The target, a calcineurin-like phosphoesterase domain-containing protein from Pseudomonadota: MKRFLSFCALAALAGTLAAQPVSFGLFGDMPYSRWEREQLPALLNEINRKPLAFVVHDGDFKSGGSVCSDEVFLDMLDVFQSSLHPLVFVPGDNEWTDCHRKNNGGYDPLERLAKLRELFFAGDTALGQRPLKLERQSSDPAFAAYRENVRWEAGGALFVGLNVTGSDNNYHGPHRSGGPVPEFIERSAANRAWLAQAFELARKRKLAGVMVIIQANPEFEAASAGNFKPGYRDFLIQLREETQAFAGQVVLVHGDSHHQQINQPLLDAAAREVVKNFTRVETYGSPFLGWVKGTVDVADPKVFRFEPRRWNPSGQ

The starting design, a 67-residue minibinder: MKPLTDEQEEELEELKDQFEDAMIEIYHTAEYGFLSDSPPAVRKKLIYYIIKAIKLFLKMFKLVFLR

This is the structural model for those sequences.
Amino acid sequence: MKRFLSFCALAALAGTLAAQPVSFGLFGDMPYSRWEREQLPALLNEINRKPLAFVVHDGDFKSGGSVCSDEVFLDMLDVFQSSLHPLVFVPGDNEWTDCHRKNNGGYDPLERLAKLRELFFAGDTALGQRPLKLERQSSDPAFAAYRENVRWEAGGALFVGLNVTGSDNNYHGPHRSGGPVPEFIERSAANRAWLAQAFELARKRKLAGVMVIIQANPEFEAASAGNFKPGYRDFLIQLREETQAFAGQVVLVHGDSHHQQINQPLLDAAAREVVKNFTRVETYGSPFLGWVKGTVDVADPKVFRFEPRRWNPSGQ
Amino acid sequence: MKPLTDEQEEELEELKDQFEDAMIEIYHTAEYGFLSDSPPAVRKKLIYYIIKAIKLFLKMFKLVFLR
């Protein structure tokens, strides 16, 4: 009787402690130069010293003007694996979509995407030195290729990674016109299913928040003016609909524009009112180095808090 | 002015990428270069990348406006 009651009390206390605020880190769109690559260990050391549950790199780990070689990929894999915290990587256009360009080595973008899946998205845990179990969309046989589409829970919120990249989400493929190409169509169907399942899960589990993480700036302002980019149109419509149907807070994290910002750029279908439970967070990008510290706290009505941390190479 | 061909659009994107890389080097050299290099070495590197950026801009300008 006493041992059983003590076990229930410990289980209840453990459950209460699991509801504590959880902090995490967000960065991306770097390194774009040898100098930035040389600074990256020091930036990671700053992040490693914080009590974080995980960190996210939201894509573009090389410049648009540099090669998409295996050597570059393996170097960045080593960097990501050196993180003391679990690291979740979301791919950007610089490491697959744009790799067909002469400056980038003239690679097949779909072969480079397959290489990313082999190197960065193996197994069911995050990168880095401490494990974090990830749910991958590839566990569903209907979506077996999409290892990069992931989700995990922390602090009463659901975190969702999707392969939505710059360069108009690969709508045109390696061409400058036309589309949609078959890869875009197939990946968009996978992304649509994964995003819908994420919100369904969050509702069923009564989670306080959902954070969606992509690489691309999906161009909210152009969309509000009626000038959707074709690669982002259906994603933005779905994101709005899911957000408006969700009782909690929704955040989109992205990079791509290299302009750190936090705002509410999502409007309703009539383009008249801000969707009040939505926040956009854009990470830093080259040449401006830094990271964003996030905190999920279900006791806070806003659920998520963010603190941008600009990097200073002098350490001061 | 005629629309760019697909080949010309691809060339423009490659020039934009190279220009961005040069601008990143200018920014880091101007802002942080003195942390590790002498003033003459920093100025020489800065001049090099400024000239490179100007040459890339002129190539882009010719491609878009002078074809």
């Amino acid at each position: 009787m006493k041992r059983f009651l003590s076990f229930c009390a410990l289980a209840a206390l453990a459950g209460t402690l699991a509801a504590q605020p959880v902090s995490f880190g967000l960065f991306g769109d770097m390194p774009y130069s040898r100098w930035e690559r040389e600074q990256l260990p020091a930036l990671l050391n700053e992040i490693n010293r914080k009590p974080l549950a995980f960190v996210v790199h939201d894509g573009d780990f090389k410049s648009g003007g540099s090669v998409c070689s295996d050597e570059v990929f393996l170097d960045m894999l080593d960097v990501f694996q050196s993180s003391l915290h679990p690291l979740v990587f979301v791919p950007g256009d610089n490491e697959w979509t744009d790799c067909h360009r002469k400056n980038n080595g003239g690679y097949d973008p779909l072969e480079r995407l397959a290489k990313l899946r082999e190197l960065f998205f193996a197994g069911d845990t995050a990168l880095g030195q401490r494990p974090l179990k990830l749910e991958r969309q590839s566990s569903d046989p209907a979506f077996a290729a999409y290892r990069e589409n992931v989700r995990w829970e922390a602090g009463g919120a659901l975190f969702v990674g999707l392969n939505v990249t710059g360069s108009d989400n690969n709508y045109h493929g390696p061409h400058r016109s036309g589309g949609p190409v078959p890869e875009f169509i197939e990946r968009s169907a996978a992304n649509r299913a994964w995003l819908a399942q994420a919100f369904e899960l969050a509702r069923k589990r009564k989670l306080a928040g959902v954070m969606v993480i992509i690489q691309a700036n999906p161009e909210f302002e152009a969309a509000s003016a009626g000038n959707f980019k074709p690669g982002y149109r259906d994603f933005l419509i779905q994101l709005r609909e899911e957000t408006q149907a969700f009782a909690g807070q929704v955040v989109l994290v992205h990079g791509d524009s290299h302009h750190q910002q936090i705002n509410q750029p999502l409007l309703d279908a009539a383009a008249r009112e801000v969707v009040k439970n939505f926040t956009r967070v854009e990470t830093y990008g080259s040449p401006f180095l830094g990271w964003v510290k996030g905190t999920v706290d279900v006791a806070d009505p806003k659920v998520f808090r963010f603190e941008p941390r600009r990097w200073n190479p002098s350490g001061q | 002015m005629k629309p760019l061909t697909d080949e010309q659009e691809e060339e423009l994107e490659e020039l934009k990428d190279q220009f961005e890389d040069a601008m990143i080097e200018i920014y880091h050299t101007a802002e942080y270069g003195f942390l590790s290099d002498s003033p003459p070495a920093v100025r020489k590197k800065l001049i090099y990348y400024i000239i490179k950026a100007i040459k890339l801009f002129l190539k882009m300008f010719k491609l878009v406006f002078l074809r």

The binder lays its first helix across a site made largely of loops. The target offers basic Arg101 and Arg176 at one end, Ser63, Gly65 and Asn103 in the middle, and the rings of Trp35, Pro287 and Phe288 at the other end. All structures and outcomes here are computed, not measured. Each mutant is built on the best design so far, called the reference.

With H28Q and F34P in place, predicted binding falls sharply. Binder His28 had rested against target Trp35, Glu36 and Pro287, hydrogen-bonding to the proline's backbone; the mutant cannot be placed reliably. Binder Phe34 had no steady contact, but proline can disrupt a helix, so either mutation could be responsible.

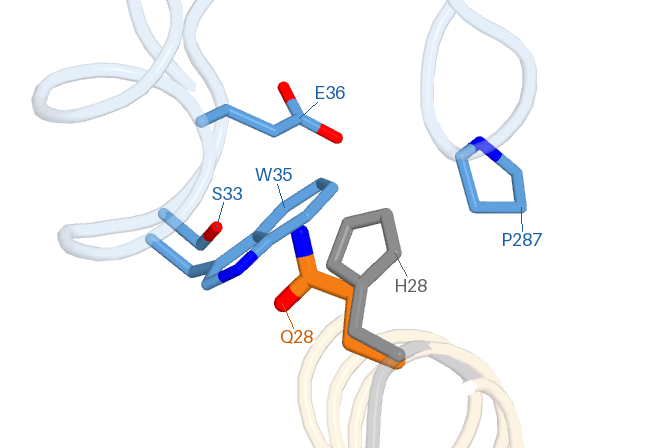
H28Q overlaid on the reference, with the old side chain gray, the new one orange, and target Trp35, Glu36 and Pro287 blue. Here and below, any dashes link polar atoms that lie close in one sampled model; the text follows the consensus of the predictions, so the two can differ.

The modelled interaction of the E10V, E25Q, Y32Q mutant loses much strength, and its position is uncertain. Valine cannot reproduce binder Glu10's salt bridge to target Arg101 or hydrogen bond to His100. Glutamine lacks the ring that binder Tyr32 set against target Trp35 and Pro313. Binder Glu25 had only grazed the site.

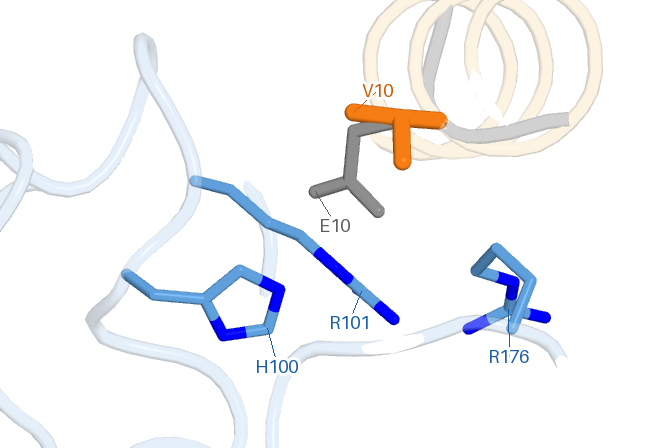
E10V overlaid on the reference, beside target His100, Arg101 and Arg176.

For D21K, I24L and Y27I, predicted affinity declines steeply, leaving no dependable pose. Lysine reverses the charge of binder Asp21, a hydrogen-bond partner of target Ser63, while leucine reshapes a nonpolar contact. Replacing binder Tyr27 removes both a ring lying on target Pro287 and Phe288 and a hydrogen bond to Arg310.

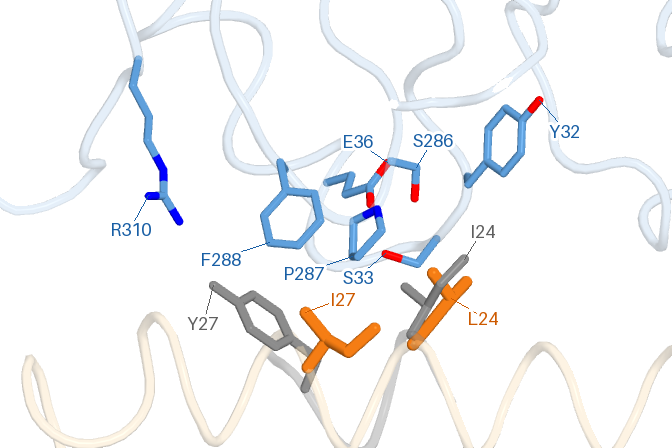
I24L and Y27I near target Tyr32, Pro287, Phe288 and Arg310.

Relative to the reference, D21T and Y32I weaken the computed association. The new contacts are uncertain, but threonine may serve target Ser63 less well than a carboxylate, and isoleucine may cover target Trp35 less well than a flat ring.

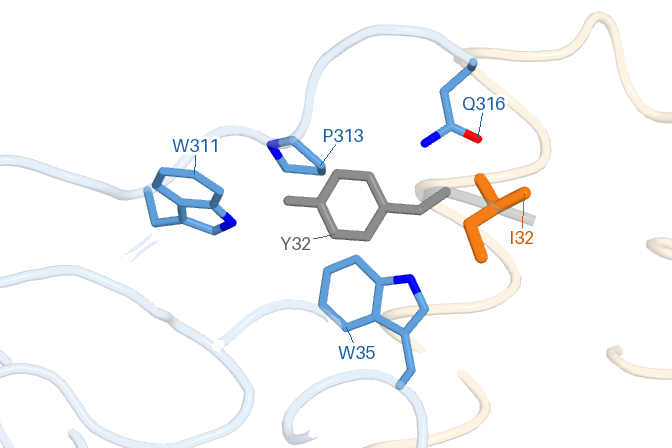
Y32I beside target Trp35 and Pro313.

Together, E9Q, E10D and E20Q are predicted to benefit binding, and all enter the reference. Binder Gln9 still leans on target Arg176, and Gln20 settles against target Tyr32, which the glutamate only brushed. The shorter binder Asp10 loses the salt bridge to target Arg101 in this model, so the contacts do not fully explain the gain.

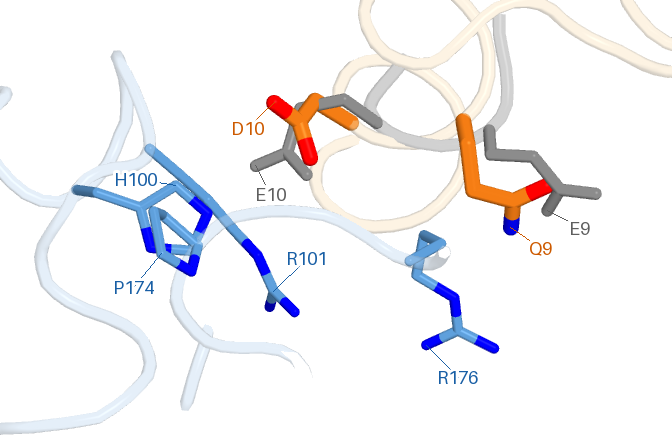
E10D and E9Q near target His100, Arg101 and Arg176.

The computed effect of Q18L with H28N is favorable, and both are carried forward. Binder Leu18 fits against target Gly65 and Asn103, where glutamine hardly made contact. Binder Asn28 gives up target Pro287 but hydrogen-bonds to Ser33 and Glu36 while staying against Trp35. Better packing, rearranged polar contacts or both may account for this.

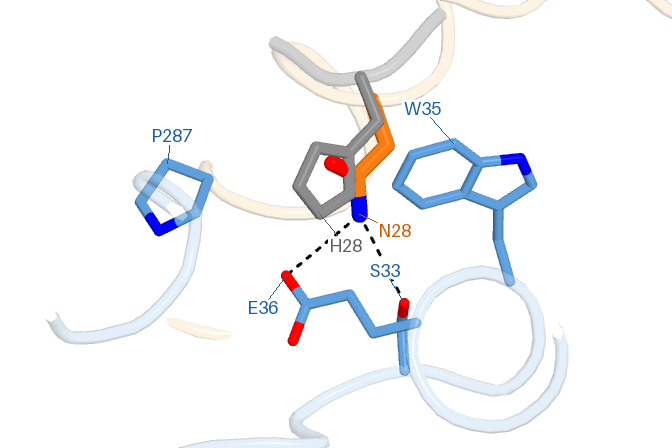
H28N among target Ser33, Trp35, Glu36 and Pro287.

With Q8E, D10E and E13D, predicted binding drops steeply and no clear pose emerges. In the current reference, binder Asp10 does reach target His100 and Arg101, so extra length may be unhelpful. Binder Gln8 and Glu13 made little or no contact, leaving the size of the loss unexplained.

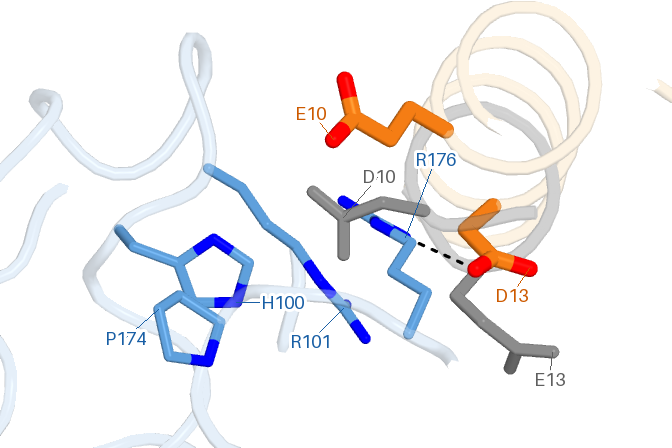
D10E and E13D near target His100, Arg101 and Arg176.

The I24M, N28L mutant makes a far weaker modelled interaction, without a settled placement. Binder Ile24 had nestled against target Tyr32, Ser286 and Pro287, where flexible methionine may fit less well. Leucine resembles asparagine in size but cannot supply its hydrogen bonds to target Ser33 and Glu36.

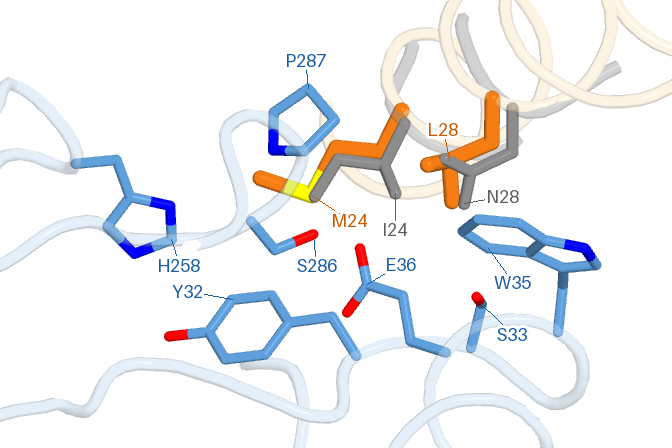
I24M and N28L with target Tyr32, Ser33, Glu36 and Pro287.

Expected affinity for E13Q, L18Q and N28Y shows a large decline, and the pose is unresolved. The binder loses a negative charge near the target's arginines and the leucine that covered target Gly65. Tyrosine may also be too bulky for the space beside target Ser33 and Trp35.

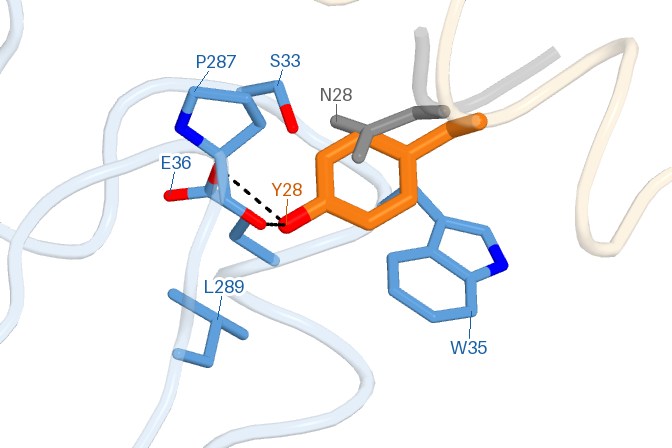
N28Y beside target Ser33, Trp35 and Glu36.

Compared with the reference, D10E, D21E and L35I weaken the predicted association. Much is preserved: binder Glu10 bridges to target Arg101, Glu21 bonds to target Ser63, and Ile35 touches target Ser314. However, position 21 shifts its hydrogen bond from the backbone of target Gly65 to that of Ser66, and binder Glu14 loses target Asn103. The longer acids may nudge the helix out of place.

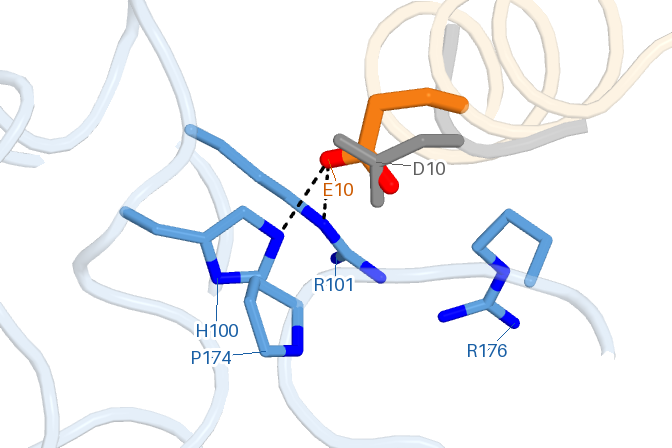
D10E near target His100, Arg101 and Arg176.

Applied together, D21R, I24H and Y32V are predicted to be highly detrimental, with no trustworthy pose. Arginine puts a long cation where a short acid bonded to target Ser63 and Gly65. Histidine brings polarity to the contact with target Pro287, and valine offers target Trp35 less surface.

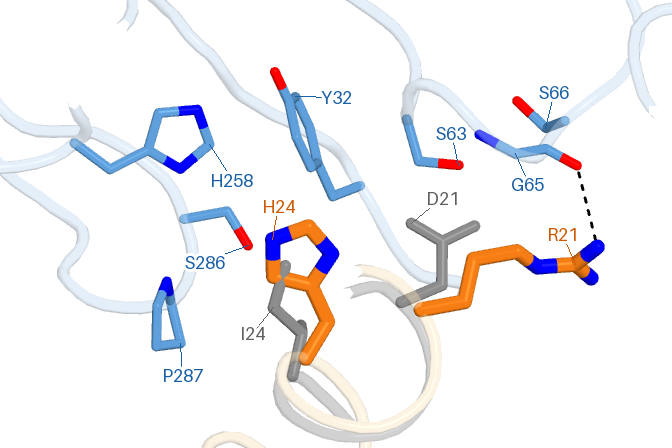
I24H and D21R with target Tyr32, Ser63, Gly65 and Pro287.

The modelled effect of E14N, L18D and Q20I is unfavorable. Binder Asn14 still touches target Asn103 but lacks glutamate's hydrogen bonds to the backbone of Lys102 and Asn103, perhaps for want of reach. Binder Asp18 trades leucine's packing for a hydrogen bond to target Asn103, and Ile20 finds no lasting partner. New salt bridges from binder Glu13 to the target's arginines apparently do not compensate.

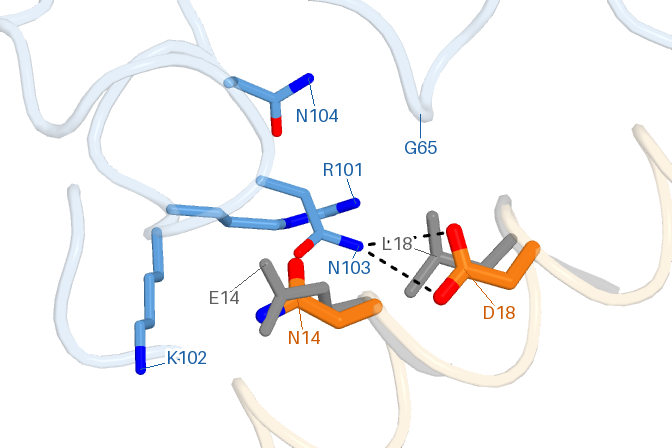
E14N and L18D beside target Gly65, Lys102 and Asn103.

With E13D, I26T and K55R in place, predicted binding rises, and this mutant becomes the reference. Binder Asp13 forms a salt bridge with target Arg176, which glutamate only skimmed, and binder Asp6 joins in. Binder Asp10 moves from target His100 and Arg101 to His175. Positions 26 and 55 make no steady contact, so E13D is the likeliest cause, although it also appeared in a much weaker mutant alongside Q8E and D10E.

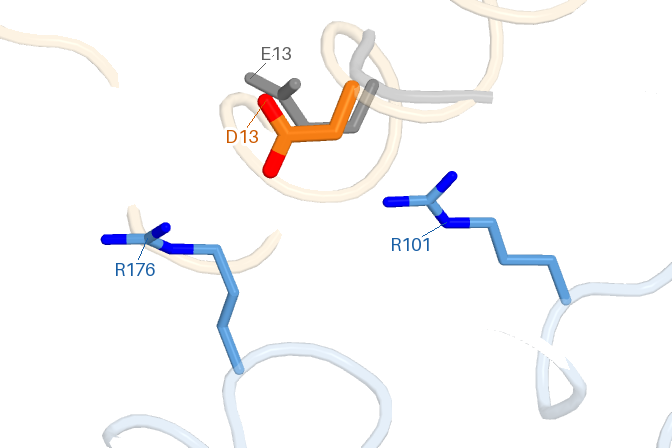
E13D with target Arg101 and Arg176.

The computed interaction of the Q9D, D21L mutant loses a great deal of strength. Binder Asp9 stays against target Arg176, but Leu21 touches target Ser33 and forfeits the hydrogen bonds to Ser63 and Gly65. Binder Asp6 and Asp10 also release target Arg176 and His175, respectively, suggesting a disturbance along the helix.

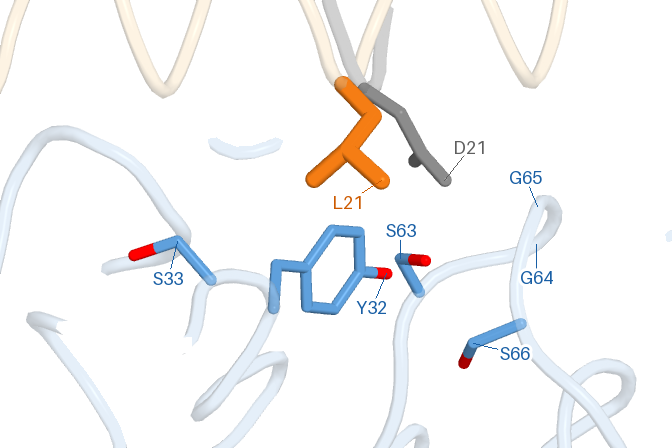
D21L near target Ser33, Ser63 and Gly65.

For E14R, E25H and Y27R, predicted affinity falls far below the reference, and the binder finds no reliable position. The new arginines replace residues that contacted target Arg101 and Arg310, so charge repulsion is plausible. The ring covering target Pro287 and Phe288 also disappears, whereas binder Glu25 had little contact to lose.

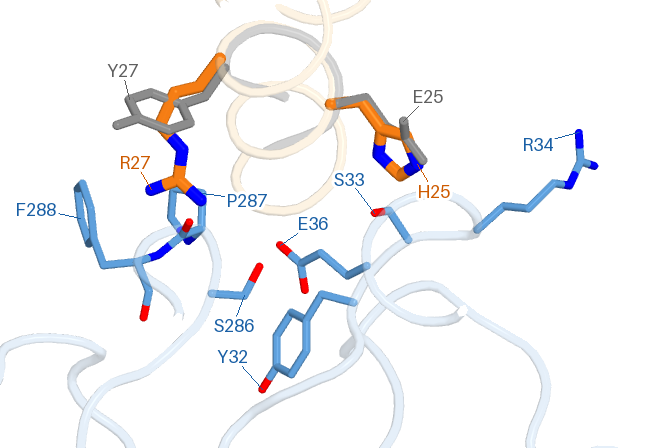
Y27R and E25H overlaid on the reference, near target Ser33, Arg34, Pro287 and Phe288.

Relative to the reference, Y32E and L35M weaken the modelled association. Binder Glu32 keeps target Trp35 but loses Pro313, which binder Met35 takes up in place of target Ser314. Binder Asn28 and Glu31 gain contacts nearby, but these may not offset the missing ring and the lost bridge from binder Asp6 to target Arg176.

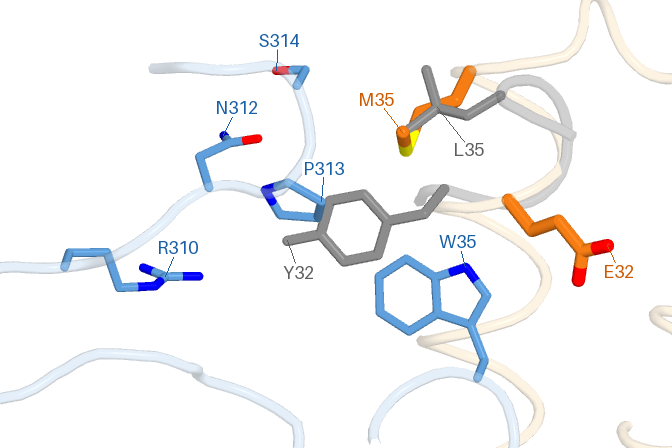
Y32E and L35M beside target Trp35, Pro313 and Ser314.

The best design carries E9Q, E10D, E13D, Q18L, E20Q, I26T, H28N and K55R, and is predicted to bind far better than the start, with a confidently modelled interface: MKPLTDEQQDELDELKDLFQDAMIETYNTAEYGFLSDSPPAVRKKLIYYIIKAIRLFLKMFKLVFLR

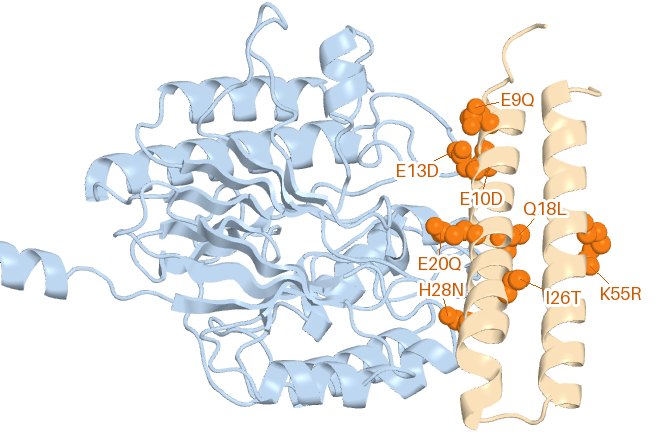
The final complex, with the target pale blue, the binder pale orange and side chains that differ from the start as orange spheres.

Because no mutation is tested alone, what this target wants at each position remains an inference. At the basic end, the predictions favor short acids at binder positions 6, 10 and 13, gathered around target His175 and Arg176. In the middle, they favor binder Glu14 reaching target Asn103, Asp17 pairing with target Arg101, and Leu18 covering target Gly65. Binder Asp21 suits target Ser63 and the Gly65 backbone; every mutant replacing it fares worse, even with glutamate.

At the far end, the predictions favor a branched nonpolar residue, binder Ile24, against target Tyr32 and Pro287, and a small polar one, binder Asn28, beside target Ser33. They also favor aromatic rings, with binder Tyr27 on target Pro287 and Phe288 and binder Tyr32 on target Trp35 and Pro313. They argue against removing those rings, placing positive charge at binder positions 14, 21 or 27, and putting proline into the binding helix.